Mutating an antibody Fv against a Ruminococcus albus leucine-rich repeat protein

The target, a leucine-rich repeat-containing protein or possibly one domain of it: MPSSLRELSAGAFANTSIKEIELPEGMTKIDDFAFAFSYQLEKVTLPDSIEEIDEGAFYSCPKLKEINVPEGLKKIRSNAFVKSGLSDEQKQAFFDKAEEVK

The starting Fv: VH: QVQLVQSGAEVKKPGSSVKVSCKASGGSISDYIISWVRQAPGQGLEWMGGIILLLGRTNYAQKFQGRVTITADESTSTAYMELSSLRSEDTAVYYCARLYDYDESDSEPGAIVLDIWGQGTTVTVSS VL: QSALTQPASVSASPGQSITISCTGTSSDIGGSNSVSWYQQHPGKAPKLLIFDVSKRASGVSHRFSGSKSGNTASLTISGLQAEDEADYYCSSIAYFTSVVFGTGTKVTVL

The two are predicted to dock like this:
């Protein structure tokens, strides 16, 4: 699998009208603002291969209520879910799982 | 009824810098996204960059990368745009504008638009 | 990369209808519902007319309507009036907060 297919590029799904998405197996990184301003996004399924969730990856996703914590998570930015629909408990589950929170 | 009020006109020499302010009147900018757009005489609108205040994150158009710095001061509800190494082709009207974002108090789906504009600041670069 | 392409000018007589095109790519127009239109009179700041392709901003006359087909968005002004003489810009949001404007269209009322 080419390494470029293992990262969701910065802003790749920003401003989309998708409601649900399942990221493919083997993906390791969700780059800066990958889903930012996805106002209709309700559910994201992350493969356990995800190691890194970067700055503002889910910034301003107000309907996002369903997202799993990937088992392989190593690094996450503390601002990844600002203005998301996730509860503080849901956000904390990501922060507790990650080896590094920046 | 929020308004964006910009600083006054500037006359600058080539090689210098200019810093334009954009103050929110009647509200706070703490959860705004502020964009900067310029318009040279007789030309179209050109996006320069912006700042997401909640994140402190800036985003710049490639053309201006390295010459533009956008900052904000939440305590004074003021955003700033500084453009350095000025040239005559930087002569333009510079606008700040709010990029509207979804607000949880809004019952409608969010939209991304430049809905509130400042009055503009004329910057003239001449010898 | 790219200003969105608009005709430089369009003219018509009062009461007629005009359509202004705004052509981009699948990444800025075709795949996005973040298309907006702005009206700018001489010496004034732009004013939002249309957002999300076809929604009118508050207080905007129903004479203004927006649509999109493929990689081209369109602004239609029906019942053209003297005060509609202005410059018109489309825009799209590319990658979260990056704004791409169209080249602008000067509308002249004959």
């Amino acid at each position: 699998m080419p390494s470029s297919l293992r990262e969701l590029s910065a802003g790749a799904f920003a401003n989309t009208s998708i409601k649900e998405i399942e990221l493919p197996e083997g993906m390791t990184k969700i780059d800066d603002f990958a889903f930012a301003f996805s106002y209709q996004l309700e559910k994201v399924t992350l493969p356990d291969s995800i190691e890194e969730i970067d700055e503002g990856a889910f910034y301003s996703c107000p309907k996002l209520k369903e997202i799993n914590v990937p088992e392989g998570l190593k690094k996450i930015r503390s601002n990844a879910f600002v203005k998301s629909g996730l509860s503080d408990e849901q956000k904390q589950a990501f922060f507790d799982k990650a080896e590094e929170v920046k | 009824q929020v308004q964006l009020v910009q600083s006054g006109a500037e006359v600058k020499k080539p090689g210098s810098s200019v810093k334009v302010s954009c103050k929110a009147s009647g509200g706070s900018i703490s959860d705004y996204i502020i964009s900067w757009v310029r318009q040279a005489p007789g030309q179209g609108l050109e996006w320069m960059g912006g700042i997401i205040l909640l994140l402190g994150r800036t985003n710049y158009a490639q053309k201006f990368q390295g010459r533009v710095t956008i900052t904000a001061d939440e305590s004074t509800s003021t955003a700033y745009m500084e453009l350095s190494s000025l040239r005559s082709e930087d002569t333009a009207v510079y606008y700040c504008a709010r990029l509207y974002d979804y607000d949880e108090s809004d019952s409608e789906p969010g939209a991304i638009v430049l809905d509130i504009w400042g009055q503009g600041t004329t910057v003239t670069v001449s010898s | 990369q790219s200003a969105l392409t608009q005709p430089a000018s369009v003219s018509a007589s009062p009461g007629q209808s005009i359509t202004i095109s705004c052509t981009g790519t699948s990444s800025d127009i075709g795949g996005s519902n973040s298309v907006s239109w702005y009206q700018q009179h001489p010496g004034k700041a732009p004013k939002l007319l249309i957002f999300d392709v076809s929604k009118r901003a508050s207080g905007v006359s129903h004479r203004f309507s927006g649509s999109k087909s493929g990689n081209t968005a369109s602004l239609t002004i029906s019942g053209l009036q003297a005060e509609d003489e202005a410059d018109y810009y489309c825009s799209s949001i590319a990658y979260f907060t990056s704004v791409v404007f169209g080249t602008g269209t000067k509308v002249t009322v004959l």

The site lay in the target's loops, where F33, F37, Y39 and Y59 offered aromatic surfaces, with the acids D32 and E55 on one flank and K83 on another. The Fv met it mainly through CDR-H2, CDR-H3 and CDR-L3. Heavy- and light-chain residues carry the prefixes H: and L: and are numbered sequentially along each chain; unprefixed residues belong to the target.

Every structure and binding outcome here was computed, not measured. Each design was made from and compared with the reference, the best design up to that point, initially the starting Fv.

1. With H:R57N, predicted affinity fell sharply. In CDR-H2, the arginine had formed salt bridges with D32 and E55 and lain against F33. The mutant could not be placed reliably on the target, but a short, neutral asparagine presumably lacked the charge and reach that suited this acidic patch. The mutation was discarded.

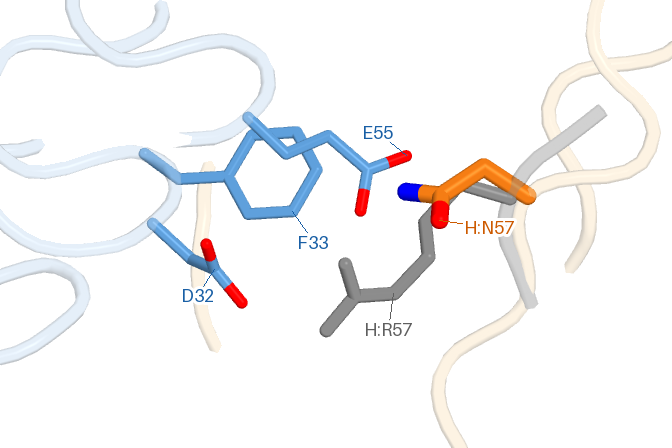
H:R57N laid onto the reference pose near D32, F33 and E55, with the old side chain gray, the new one orange and target residues blue. Dashes in these pictures mark polar contacts in a single prediction; the discussion ignores those that don't recur across predictions.

2. With H:L55E/H:Y102W in place, the modelled binder plausibly bound worse, and its position was uncertain. H:L55 had nestled among F33, Y59, N79 and V82, whereas H:Y102 had no stable contact. A carboxylate in that largely hydrophobic cleft was the likelier problem, although the mutations were not separated. Neither was kept.

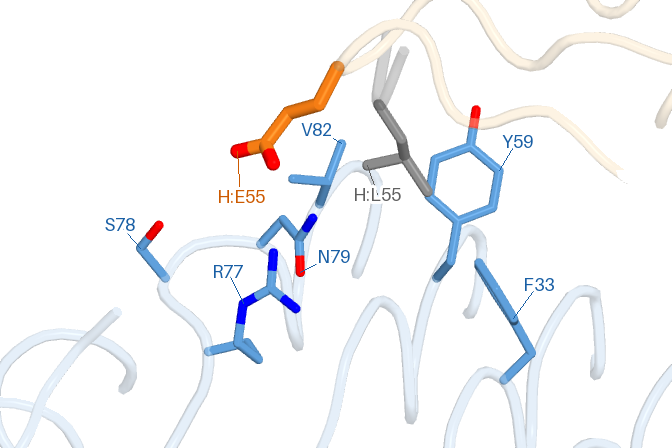
H:L55E laid onto the reference pose among F33, Y59, N79 and V82.

3. H:L54R/H:D101L was predicted to be a large setback, with no dependable binding geometry. H:L54 had rested on V82 and K83, while H:D101, in CDR-H3, had hydrogen-bonded to Y39 and S60 and paired with K83. Adding a positive charge near that lysine while removing its acidic partner may have been doubly unfavorable. The reference stood.

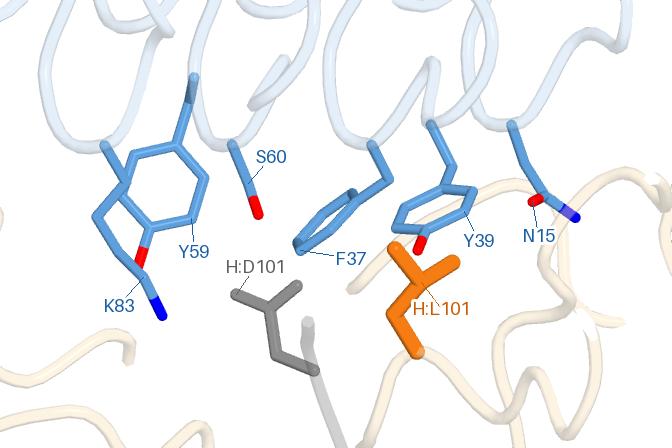
H:D101L beside Y39, S60 and K83.

4. With H:L54I/H:R57K, predicted affinity stayed about where it was. The isoleucine kept V82 and exchanged K83 for Y59. The lysine retained F33 and the salt bridge to E55, though not that to D32. Preserving hydrophobicity at H:54 and positive charge at H:57 apparently sufficed, but offered no gain to carry forward.

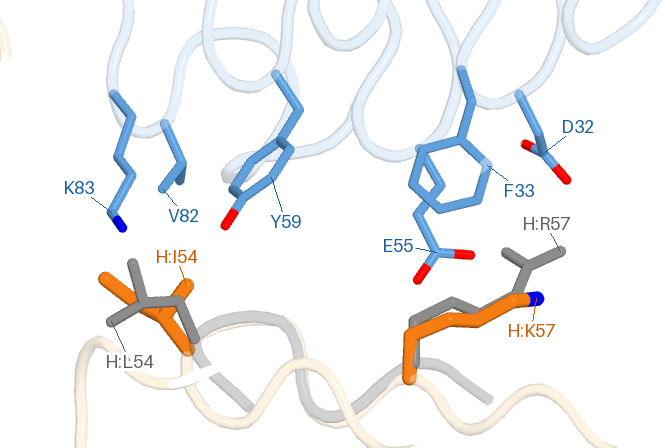
H:L54I/H:R57K with D32, F33, E55, Y59, V82 and K83.

5. Carrying H:R57L/H:D101S, the binder was expected to bind far worse, and no convincing complex emerged. Leucine could not pair with D32 or E55, and serine could not replace the salt bridge to K83. Since mutating H:R57 alone had been as damaging in design 1, the serine's share was unknown. Both were dropped.

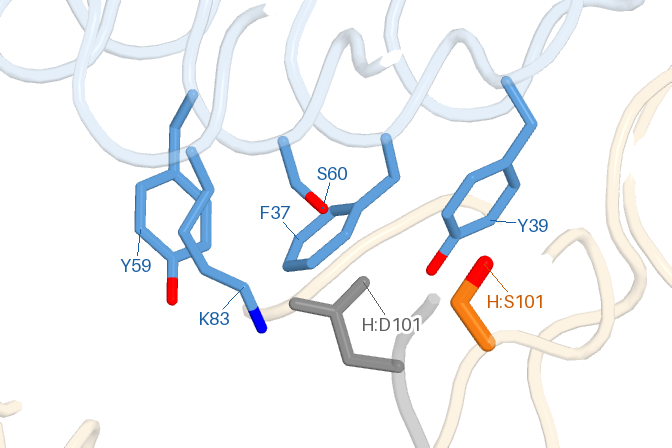
H:D101S laid onto the reference pose near Y39, S60 and K83.

6. L:F96E was likewise a large predicted setback and was rejected. This CDR-L3 phenylalanine had sat against F33, A36 and F37. The mutant's placement was unresolved, but burying an acid on that nonpolar patch, close to D32, would probably have been costly.

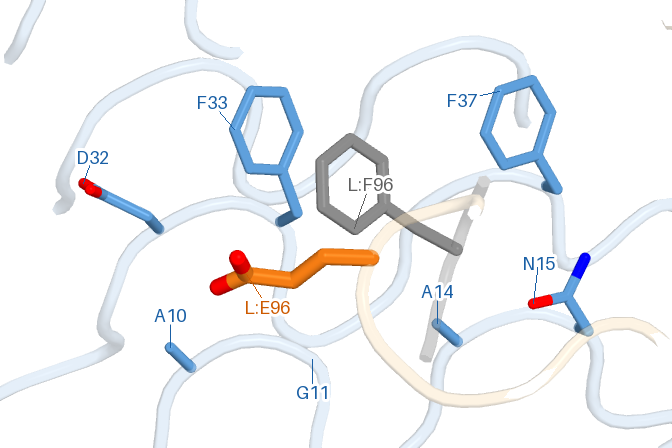
L:F96E laid onto the reference pose near D32, F33 and F37.

7. With H:Y102R, computed affinity was essentially unchanged. The tyrosine had made no lasting contact, and the arginine only grazed Y39. This CDR-H3 side chain seemed to contribute little in the starting complex, and tyrosine was retained.

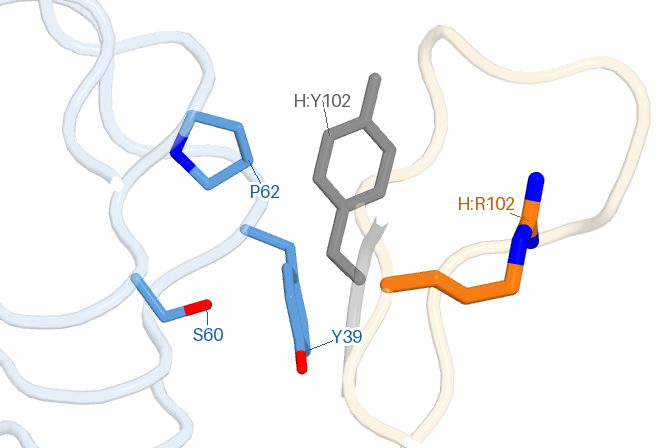
H:Y102R near Y39, S60 and P62.

8. With H:L55Y/H:D101Q/L:N33T/L:F96W in place, the model pointed to weaker binding in a shifted pose. H:Y55 reached E55 but left V82, H:Q101 held S60 but not Y39 or K83, and L:W96 lost A36. L:33 remained marginal, brushing Q40 instead of S17. H:I52 gained F33 and F37, but H:R57 lost E55 and H:L54 lost K83. The larger side chains may have displaced the Fv; no single mutation could be blamed, and none was kept.

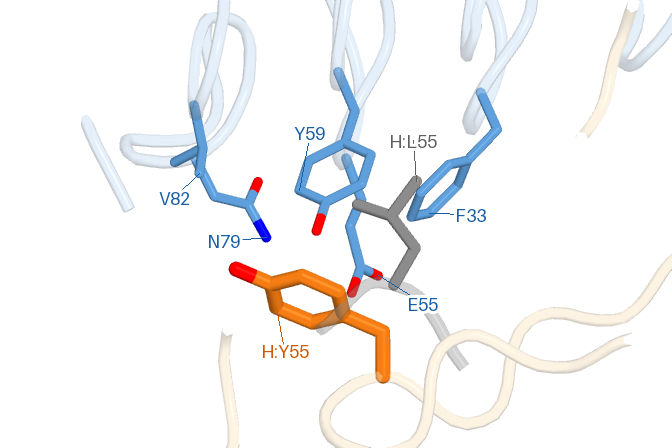
H:L55Y with F33, E55, Y59, N79 and V82, the reference laid onto the new pose.

9. H:Y100K/L:F96L was a likely improvement in predicted binding and became the reference. Neither residue at H:100 touched the target steadily. L:L96 kept F33, gave up A36 and F37, and gained a backbone hydrogen bond to N15, while H:R57 stopped packing against E55. The smaller leucine may have let CDR-L3 settle differently, although an indirect effect of H:K100 could not be excluded.

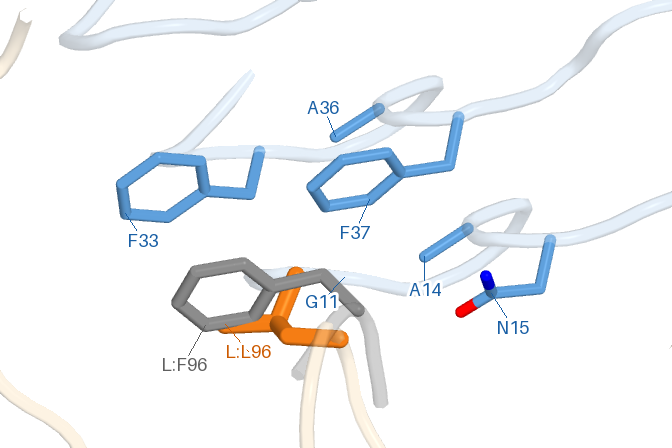
L:F96L with N15, F33, A36 and F37.

10. With L:L96H, predicted affinity held level, so leucine stayed. Histidine kept F33 but lost the backbone bond to N15, while H:I52 picked up F33 and H:R57 packed against E55 again. Either those gains compensated or the N15 bond mattered little.

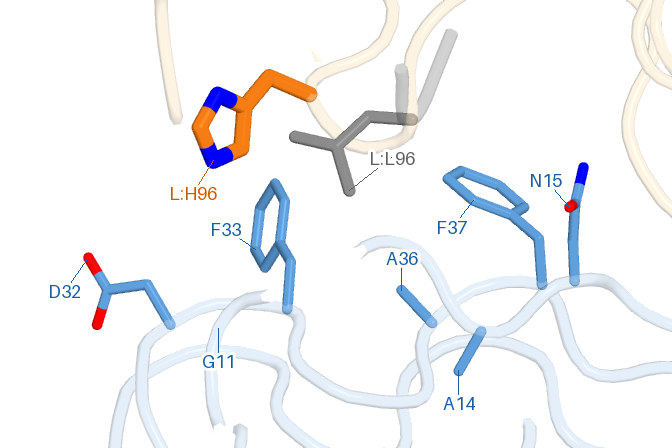
L:L96H with N15, F33 and F37.

11. Bearing H:G110R/L:N33I, the modelled binder plausibly bound about as well as the reference. H:G110 had skimmed Y39 and Q40, and arginine skimmed only Y39. In CDR-L1, isoleucine lost the asparagine's faint contact with S17. Both positions appeared peripheral, and neither mutation was adopted.

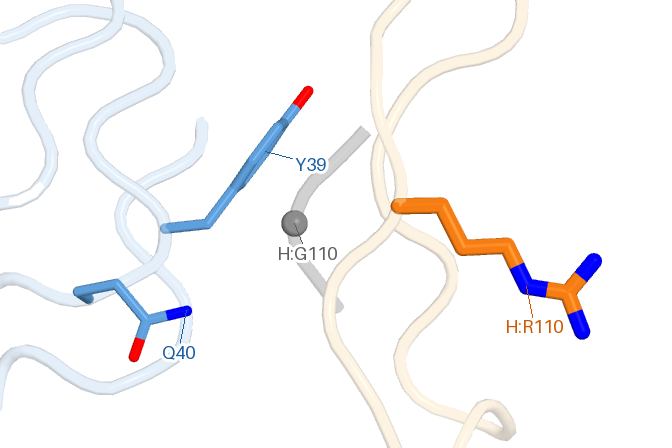
H:G110R beside Y39 and Q40.

12. H:D101V/H:P109D/H:A111V/L:I93V was a predicted setback and was discarded. In the reference, H:D101 touched F37, hydrogen-bonded to Y39, Y59 and S60, and paired with K83; valine merely leaned on Y39. The other mutations altered only glancing contacts. H:Y102 lost the packing it had by now acquired on Y39 and P62, although H:E108 gained a backbone bond to Q40. Loss of the aspartate's polar network was the most plausible cause, though not an isolated one.

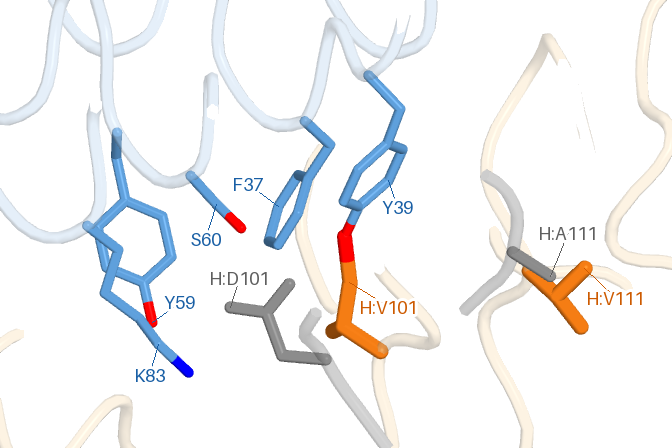
H:D101V/H:A111V with F37, Y39, Y59, S60 and K83.

13. With H:I112L, predicted affinity rose, and this design became the reference. The CDR-H3 isoleucine had contacted F37 and Y39, whereas leucine contacted F37 alone. The contacts did not explain the gain; moving the branch point away from the backbone may have eased the fit.

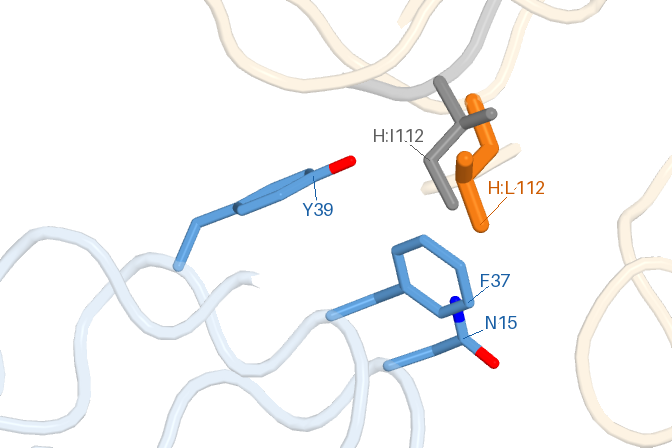
H:I112L with N15, F37 and Y39.

14. With H:D101N alone, the binder was expected to bind worse, and aspartate stayed. Asparagine only brushed F37, Y39 and S60, losing the hydrogen bonds and the K83 salt bridge. H:Y102 also lost Y39 and P62, although H:A111 gained Y39 and L:L96 bonded to N15. Because the side chains are nearly the same shape, charge probably mattered in this setting.

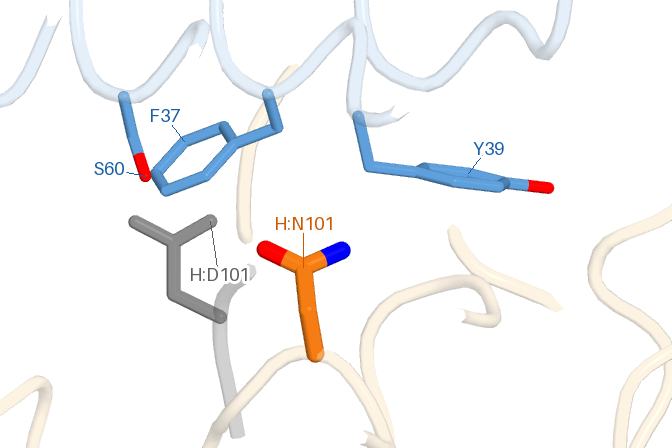
H:D101N with F37, Y39 and S60, the reference laid onto the new pose.

15. H:L112W was likely a setback for modelled binding and was not kept. Tryptophan retained F37, added packing on N15 and Y39, and hydrogen-bonded to Y39. The extra contacts evidently did not pay, perhaps because the indole crowded a space better suited to leucine.

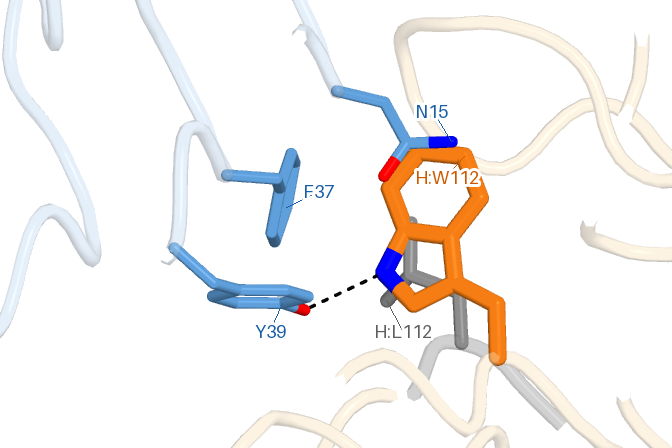
H:L112W with N15, F37 and Y39.

16. With H:L55P/H:R57E/H:Y102F/L:N33I, predicted affinity dropped steeply. Proline lost Y59 and V82 while touching E55, and H:E57 replaced the salt bridges to D32 and E55 with a like charge beside E55. H:F102 still met Y39 and P62 but lacked the tyrosine's backbone bonds to Y39 and K83; L:I33 made only faint contacts. H:L54 lost Y59 and K83, despite gains at H:I52, L:Y95 and L:L96. Charge repulsion and a poorly filled cleft probably both contributed, and the set was rejected.

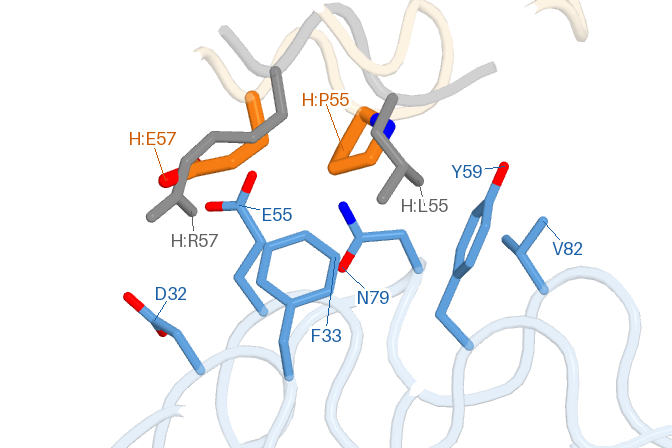
H:L55P/H:R57E with D32, F33, E55, Y59, N79 and V82.

17. With H:L55F/H:D101N/H:G110S/L:T97I in place, the modelled binder plausibly bound better and became the reference. H:F55 kept F33, Y59 and N79, trading V82 for E55 and G56. L:I97 offered F37 a more hydrophobic partner than threonine, and H:S110, like glycine, grazed Y39. H:N101 again lost the aspartate's bonds, but H:D31 now paired with K83 and H:P109 settled on P62 and K63. Also lost were the H:R57 salt bridge to E55, H:L54 packing on K83 and the H:Y102 backbone bond to Y39. Better nonpolar packing and a new partner for K83 may have offset the cost seen in design 14, but no mutation could be credited individually.

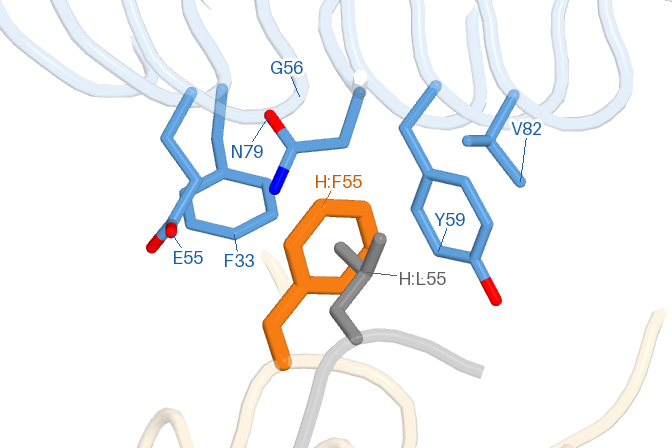
H:L55F with F33, E55, G56, Y59, N79 and V82.

18. H:S28N was predicted to be a wash. Neither serine nor asparagine engaged the target steadily from this CDR-H1 position, and serine was retained.

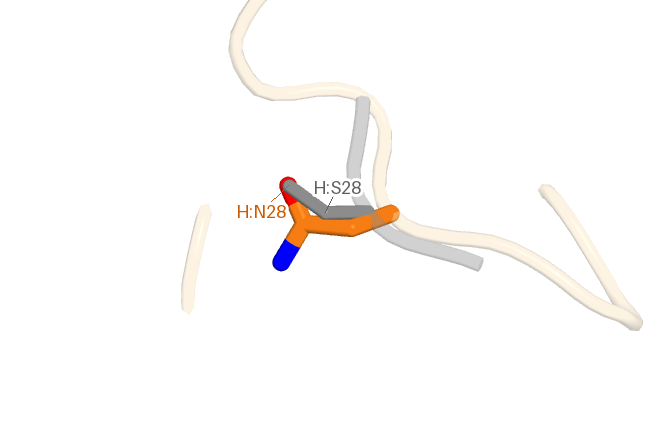
H:S28N, with no target residue close enough to be drawn.

Design 17 was the best overall, with a confidently modelled interface and far better predicted binding than the starting Fv. It carried H:L55F/H:Y100K/H:D101N/H:G110S/H:I112L/L:F96L/L:T97I.

Its sequence: VH: QVQLVQSGAEVKKPGSSVKVSCKASGGSISDYIISWVRQAPGQGLEWMGGIILLFGRTNYAQKFQGRVTITADESTSTAYMELSSLRSEDTAVYYCARLKNYDESDSEPSALVLDIWGQGTTVTVSS VL: QSALTQPASVSASPGQSITISCTGTSSDIGGSNSVSWYQQHPGKAPKLLIFDVSKRASGVSHRFSGSKSGNTASLTISGLQAEDEADYYCSSIAYLISVVFGTGTKVTVL

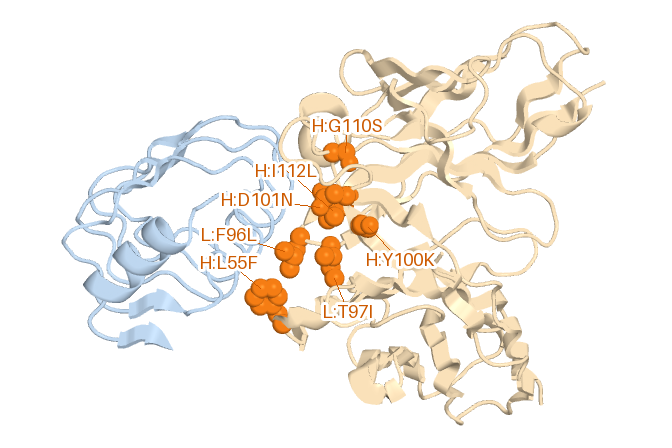
The final complex, with the target pale blue, the binder pale orange and side chains differing from the start shown as orange spheres.

Against this target, the predictions favored covering the aromatic residues with well-fitted hydrophobic side chains. H:I33, H:I52, H:L112, L:L96 and L:I97 surrounded F37, while H:F55 occupied the cleft at F33 and Y59, aided by H:L54. Leucine was preferred at H:112, and leucine or histidine served at L:96. Phenylalanine at H:55 and isoleucine at L:97 were supported only as part of a combination. At the rim, H:P109 and H:A111 covered Y39, L:N33 bonded to S17, and L:I93 and the L:L96 backbone met N15.

The predictions also favored a long, positive side chain at H:57, near D32 and E55, even though the final arginine retained only its packing on F33. K83 appeared to want an acidic partner: every design replacing H:D101 fared worse except the one in which H:D31 took over that role. They disfavored an acid at L:96, tryptophan at H:112 and neutral residues at H:57, and, on evidence from combinations only, glutamate at H:57 and glutamate, proline or tyrosine at H:55.